A nanobody against a carrier domain from Paenibacillaceae

The surface this nanobody covers is mostly helical. Exposed leucines and a valine form a hydrophobic patch, with aspartates and glutamates along its edges. It belongs to a carrier domain-containing protein from Paenibacillaceae, and the sequence here may be only one domain of that protein.

Target sequence: MTTHEKIGEIIGTVLEIDADRMSQVAGDDALNDLGMDSLNCVDIVLSIEEEFDVIFNDEELLLENLNTINKLAETVEQKLGLHSVT

Starting nanobody: QVQLVESGGGVVQPGRSLRLSCAASGSYFYIIIVGWYRQAPGKQRELVASIDILEATINYADSVKGRFTISRDNSKNTMYLQMNSLKPEDTAVYYCYAEVVFRDSSGKAVAEDYWGQGTQVTVSS

Predicted structure:
Amino acid sequence: MTTHEKIGEIIGTVLEIDADRMSQVAGDDALNDLGMDSLNCVDIVLSIEEEFDVIFNDEELLLENLNTINKLAETVEQKLGLHSVT
Amino acid sequence: QVQLVESGGGVVQPGRSLRLSCAASGSYFYIIIVGWYRQAPGKQRELVASIDILEATINYADSVKGRFTISRDNSKNTMYLQMNSLKPEDTAVYYCYAEVVFRDSSGKAVAEDYWGQGTQVTVSS
């Protein structure tokens, strides 16, 4: 599964959104519109850290940087070294 | 299990400065709000300054704006309150505060409030 797909599954689990509905969530859709708040946002981050064996820092914990699947995946991929600068 | 320990309080003359520190310790938690409260004798505990970590916003009581600055170190474990131009009305016990998220024994994410023991600040001639 891709980073985006794994993150989508985590979000669906934490926000209690079924897989059919989660499959229709676009990578830039605002997660706060799907019920993400400060508490479950941290739950999502904790679950991502466990899945990918990474740790988020303070700048990465800003809600504006956590509010879409694409932003979460970008942070994870940077921490895993999956993004190339070539 | 988070523990907050304040330091830096003392007795100073009006117009002088103090820097309060708050060290957080414990295992595997995220702090989402940090702050300083104070309580003068016979008064209710009041907010002095806070940082909302997730919203990246800082809030100050009107009585301290422009004189006090809240900050954190890069390690995330220590918070500071720089208190400049101190006045006698700033005399109080200052409490470190944090709202923390962690997983409980069942694996559920929970938010809890933690308080330090307080440090006395006295501003007098």
């Amino acid at each position: 599964m891709t980073t985006h797909e794994k993150i989508g599954e985590i979000i669906g689990t934490v926000l209690e959104i079924d897989a059919d509905r989660m499959s229709q969530v676009a990578g830039d859709d605002a997660l706060n519109d799907l019920g993400m708040d400060s508490l479950n946002c941290v739950d999502i981050v904790l679950s991502i850290e466990e899945e990918f064996d990474v740790i988020f820092n303070d700048e990465e914990l800003l809600l504006e940087n956590l509010n879409t699947i694409n932003k979460l995946a970008e942070t994870v991929e940077q921490k895993l070294g999956l993004h190339s600068v070539t | 299990q988070v523990q907050l320990v304040e330091s830096g309080g003392g007795v100073v003359q009006p117009g002088r400065s103090l820097r309060l520190s708050c060290a957080a310790s414990g295992s595997y938690f995220y702090i989402i709000i940090v702050g300083w409260y104070r309580q003068a004798p016979g008064k209710q505990r009041e907010l002095v300054a806070s940082i909302d970590i997730l919203e990246a916003t800082i809030n100050y009581a009107d009585s301290v704006k422009g004189r006090f600055t809240i900050s954190r170190d890069n390690s995330k474990n220590t918070m500071y309150l720089q208190m400049n131009s101190l006045k006698p009305e700033d005399t109080a016990v200052y409490y470190c505060y944090a709202e923390v998220v962690f997983r409980d024994s069942s694996g559920k994410a929970v938010a809890e409030d933690y308080w330090g023991q307080g440090t006395q600040v006295t501003v007098s001639s």

Residues are numbered sequentially along each chain, not by an antibody scheme. Every structure and effect described here comes from a computed model of the complex, and none has been measured.

At the start, the binder's CDR1 places Y28 and Y30 against target L46, and both hydrogen bond to target E49. In CDR2, L54 lies against target S38 and L61, and its backbone hydrogen bonds to that of target L63. In CDR3, V101 meets target L39 and V42, A109 rests on target D43, and R103 forms salt bridges with target D43 and E50. Framework R72 pairs with target D58. All substitutions are in the binder, and each mutant is made from and compared with the best design so far.

V101Q, in CDR3, is predicted to diminish binding. Valine sits against target L39 and V42, whereas the glutamine mutant cannot be placed reliably on the target. A polar amide probably suits this greasy spot poorly. The starting design stays.

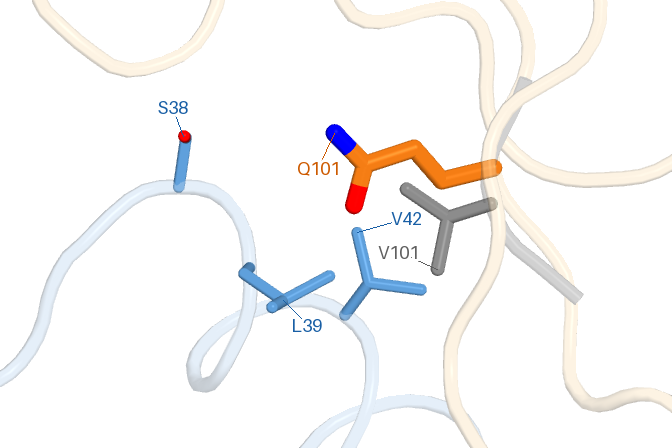
V101Q near target S38, L39 and V42, with the old side chain gray, the new one orange and the target's residues blue. These views use one predicted model apiece and draw its polar contacts as dashes; the text follows the consensus of the predictions, so the two can differ.

With Y30H, in CDR1, the modelled interface improves. Histidine keeps tyrosine's hydrogen bond to target E49 and its contacts with L46 and L61, while trading V42 for F56. In the binder's CDR2, I53 now reaches target D58 and L54 reaches target V42. The smaller ring may let both loops settle more closely. This mutant becomes the best design so far.

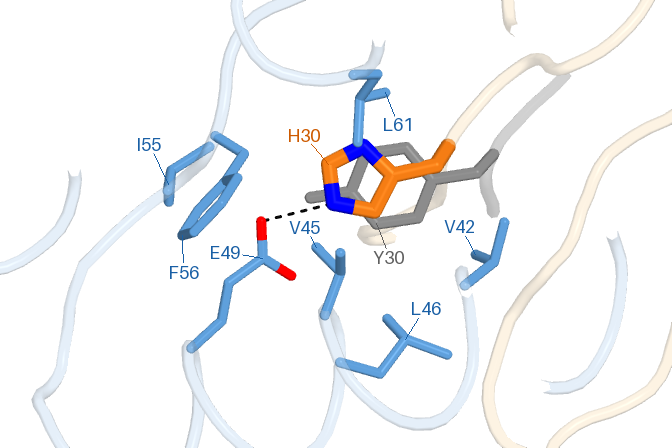
Y30H among target V42, L46, E49, F56 and L61.

I53V and A56R in CDR2, with R103D in CDR3, are predicted to be very harmful, and no dependable binding position emerges. Previously, I53 touched target D58, A56 grazed target L62, and R103 bonded to target D43, S47 and E50. An aspartate facing those carboxylates should be repelled, which makes R103D the likeliest cause, although its effect is not isolated. The mutant is dropped.

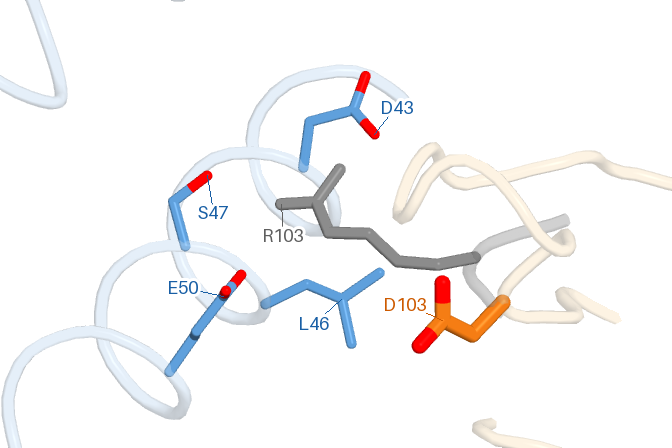
R103D with target D43, L46, S47 and E50.

Y28F with L54G makes the modelled interface deteriorate sharply, leaving the binder's placement uncertain. Phenylalanine lacks the hydroxyl that Y28 offered target E49. Glycine removes the side chain that covered target S38, V42, L61 and L63, and may loosen CDR2. Either loss could matter, and neither substitution is kept.

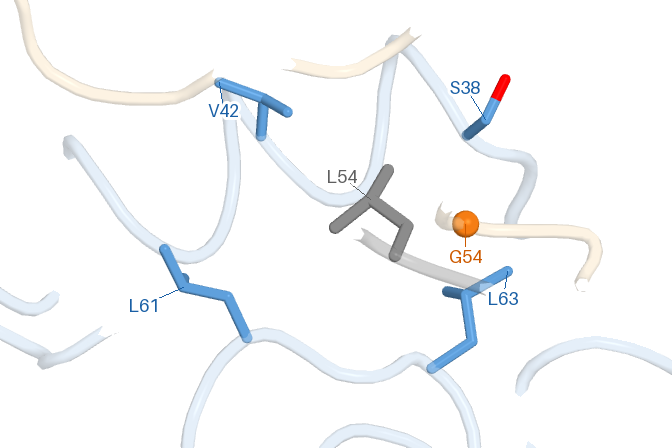
L54G with target S38, V42, L61 and L63.

L54M, R103Q and the CDR3 substitution A111Y together are predicted to diminish binding. Methionine gains target C41 but loses S38 and L61. Glutamine hydrogen bonds to the backbone of target L46, but being neutral it cannot replace arginine's salt bridges. Tyrosine only skims target L39 and V42, adding little to what alanine did. The best design so far is unchanged.

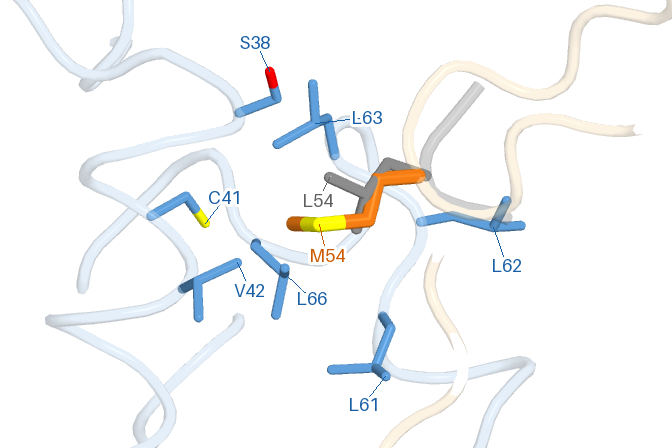
L54M near target S38, C41, V42, L61 and L63.

A56L with A109T is predicted to be harmful. Locally both look like gains: leucine presses on target L62, which alanine only grazed, and threonine hydrogen bonds to target D43 and touches L46. However, binder I53 loses target D58 and binder L54 loses target V42. The extra bulk may shift the binder out of its seat, and the pair is discarded.

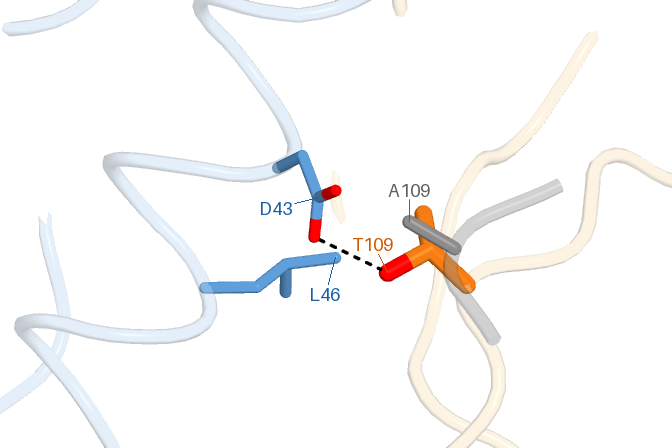
A109T beside target D43 and L46.

Y28K with V34S, both in CDR1, is predicted to boost binding. Tyrosine lay against target L46, E49 and I55, whereas lysine only brushes E50, and position 34 has no lasting target contact before or after. The contacts do not explain the gain. A positive charge near the acidic edge might help, as might an effect of serine within the binder. Both substitutions are carried forward.

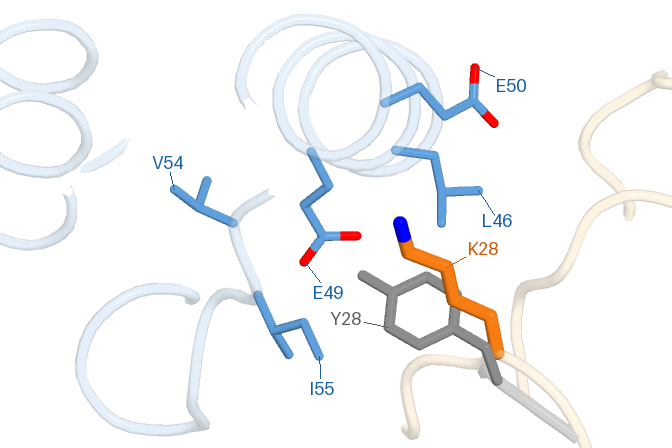
Y28K near target L46, E49, E50 and I55.

With L54I, the modelled interface deteriorates. Isoleucine preserves the backbone hydrogen bond and touches target S38, C41, L61 and L63, but loses leucine's contact with V42. The two are equally large and similarly hydrophobic, so branching next to the backbone probably fits this site less well. Leucine stays.

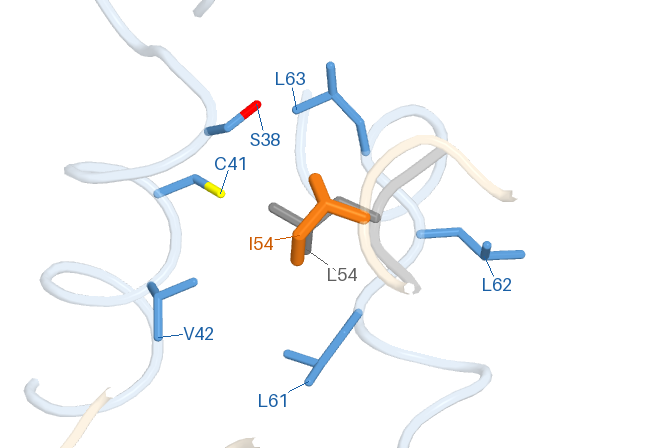
L54I with target S38, C41, V42, L61 and L63.

A56G, together with F102L and A111K in CDR3, is predicted to be helpful. Positions 56 and 102 remain in marginal contact with target L62 and L46, respectively. Where alanine hardly reached target L39, lysine lays its long chain against it and hydrogen bonds to S38. Binder K28 also gains target L46. The new lysine is a plausible source of the benefit, but it is not tested alone. All three enter the best design so far.

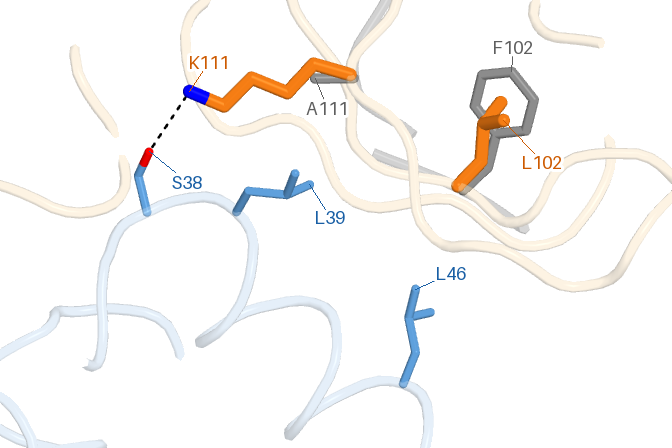
A111K and F102L with target S38, L39 and L46.

G56K, L102V and K111R are predicted to diminish binding greatly. Lysine at 56 makes firmer contact with target L62, but valine loses the light touch on L46, and arginine only skims S38 and L39, without the hydrogen bond. Binder K28, I53 and L54 each shed a contact too. Keeping the charge at 111 is not enough to protect this combination, and it is set aside.

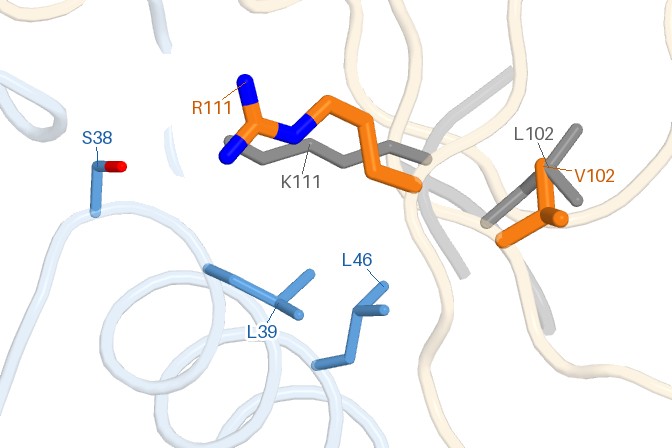
K111R and L102V with target S38, L39 and L46.

With K28H, L54T and L102V, the modelled interface deteriorates badly. K28 by now lies along target L46 and forms a salt bridge with E49, while histidine contacts only E49, through a hydrogen bond and packing. Threonine holds on to target L63 but leaves S38, C41, V42 and L61. Valine again falls short of the target, and binder K111 loses its bond to target S38. Uncovering the hydrophobic patch is probably costly. None of these is retained.

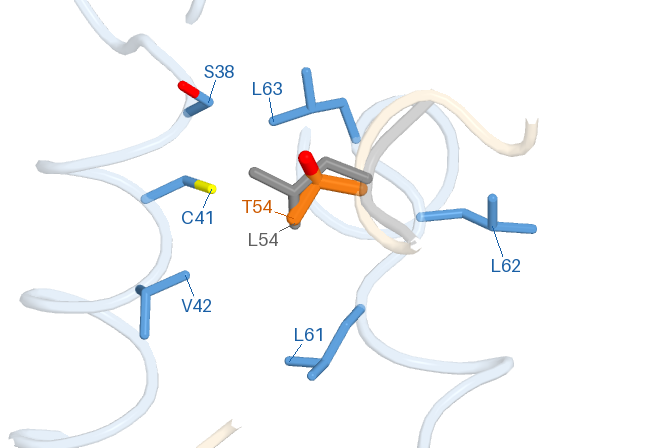
L54T with target S38, C41, V42, L61 and L63.

K28R is predicted to be harmless, with no real gain. Arginine reproduces lysine's contact with target L46 and its salt bridge with E49, as one long cation might be expected to do for another. The design keeps lysine.

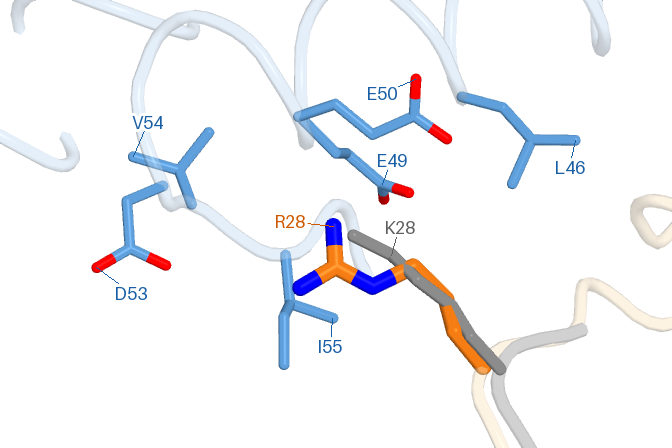
K28R near target L46, E49 and E50.

L54I with R103L is predicted to be very harmful. Isoleucine this time touches the same target residues as leucine. At 103, leucine keeps target L46 but forfeits the bonds to D43, S47 and E50, and binder K28, H30 and V101 each lose a hydrophobic contact. L54I alone cost less in an earlier design, which suggests that losing the arginine adds to the damage. The mutant is rejected.

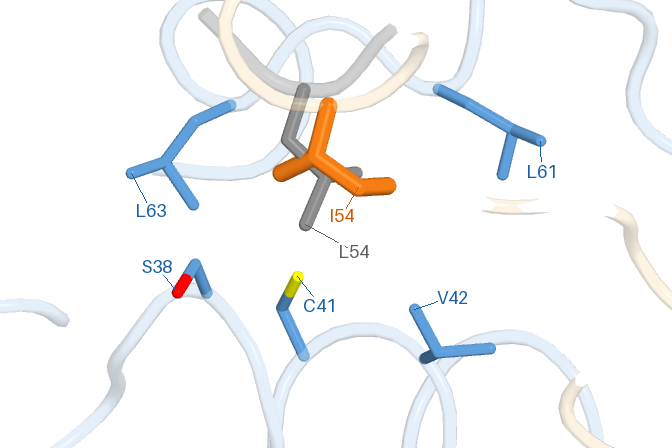
L54I among target S38, C41, V42, L61 and L63.

L54R is predicted to diminish binding severely. Arginine keeps the backbone bond to target L63 and adds a hydrogen bond to the backbone of S38, but abandons C41, V42 and L61. Binder K111 also loses target S38 and L39. Even on an acidic target, a cation seems a poor replacement where the local surface is hydrophobic. Leucine again stays.

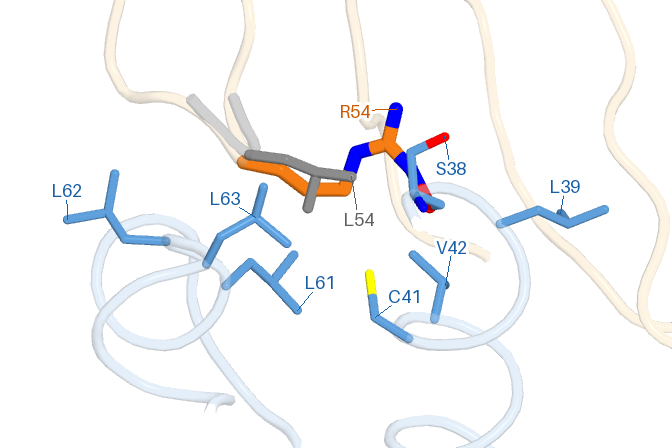
L54R with target S38, C41, V42, L61 and L63.

K28Y, H30Y and L102Y make the modelled interface deteriorate markedly. The restored CDR1 tyrosines both hydrogen bond to target E49, but the salt bridge is gone, and position 30 trades target F56 for V45. Y102 finds no stable contact, and binder K111 loses target L39. The result agrees with the earlier preference for histidine at 30, though the blame cannot be divided. The best design so far stands.

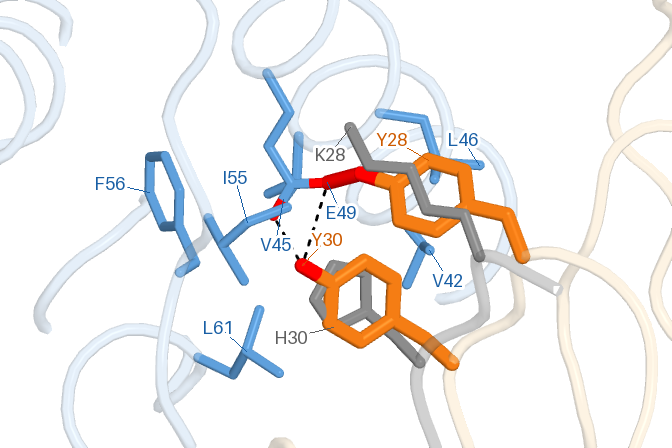
H30Y and K28Y with target V45, L46, E49 and F56.

L54Q, V101K and R103W are predicted to be very harmful, and the mutant has no trustworthy position on the target. Polar side chains replace the leucine and valine that covered target L39, V42 and L61, while a neutral ring replaces the arginine between D43 and E50. The chemistry appears mismatched at each site, and the mutant is not kept.

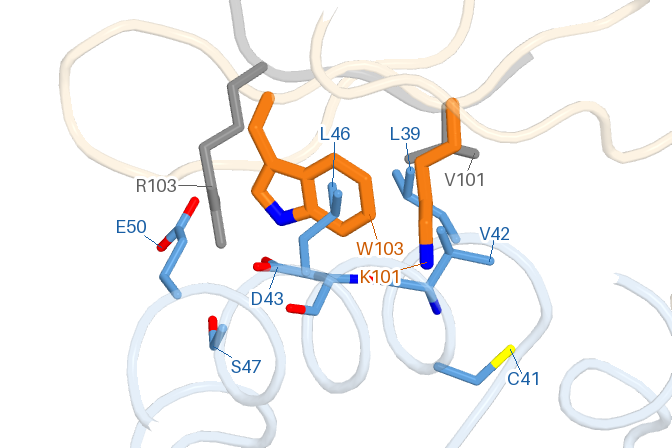
R103W and V101K, laid onto the earlier design's pose, with target L39, V42, D43 and E50.

K28S leaves predicted binding about the same. Serine gives up the salt bridge with target E49 and only brushes L46. That salt bridge therefore seems to contribute little, and the earlier gain involving Y28K need not have come from charge. Lysine remains in place.

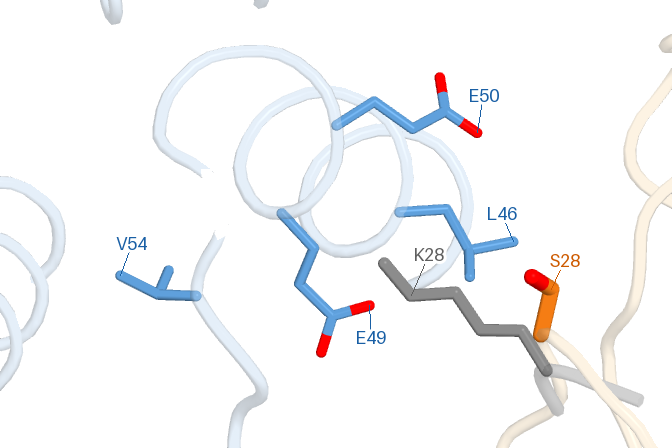
K28S near target L46, E49 and E50.

I53D is predicted to diminish binding strongly. Isoleucine rests against target L61, whereas aspartate has only glancing contacts with D58, L61 and L62. Binder L54 loses target C41 and V42, and binder K28 loses target L46. Removing a hydrophobic group and putting a negative charge near D58 probably unsettles CDR2. Isoleucine stays.

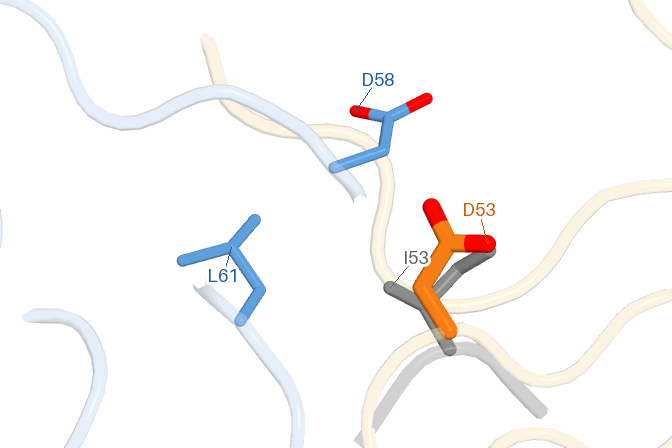
I53D beside target D58 and L61.

The best design overall carries Y28K, Y30H, V34S, A56G, F102L and A111K. It is predicted to bind far better than the starting nanobody, although confidence in its modelled interface is only moderate.

Final nanobody: QVQLVESGGGVVQPGRSLRLSCAASGSKFHIIISGWYRQAPGKQRELVASIDILEGTINYADSVKGRFTISRDNSKNTMYLQMNSLKPEDTAVYYCYAEVVLRDSSGKAVKEDYWGQGTQVTVSS

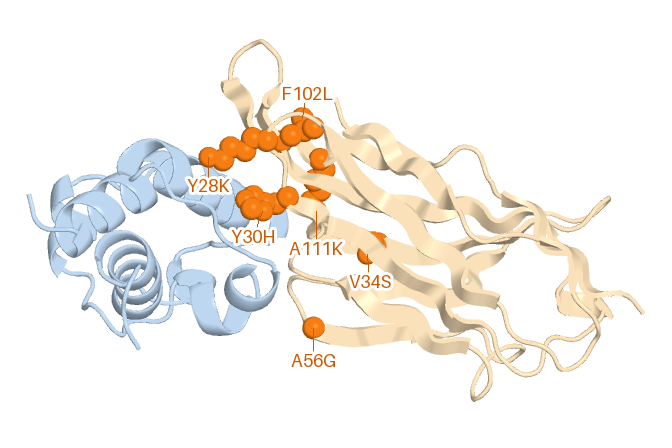
The whole final complex, with the target pale blue, the binder pale orange and side chains that differ from the start as orange spheres.

The predictions favor a binder that covers the target's hydrophobic patch with nonpolar side chains: leucine at 54 against C41, V42, L61 and L63, isoleucine at 53 against L61, and valine at 101 against L39 and V42. At 30 they prefer histidine to tyrosine, bonded to target E49 and reaching F56. Around the edge, they support arginine at 103 for target D43 and E50, and lysine at 111 for target S38 and L39, though both are changed only in combinations. Binder R72 still pairs with target D58, but its importance is untested. Position 28 accepts lysine, arginine or serine about equally.

The predictions argue against polar or charged residues at 53, 54 and 101, against even isoleucine at 54, and against carboxylates facing the target's acidic edge. More tentatively, they favor keeping 56 and 109 small, since an added contact there can come with losses elsewhere in the interface.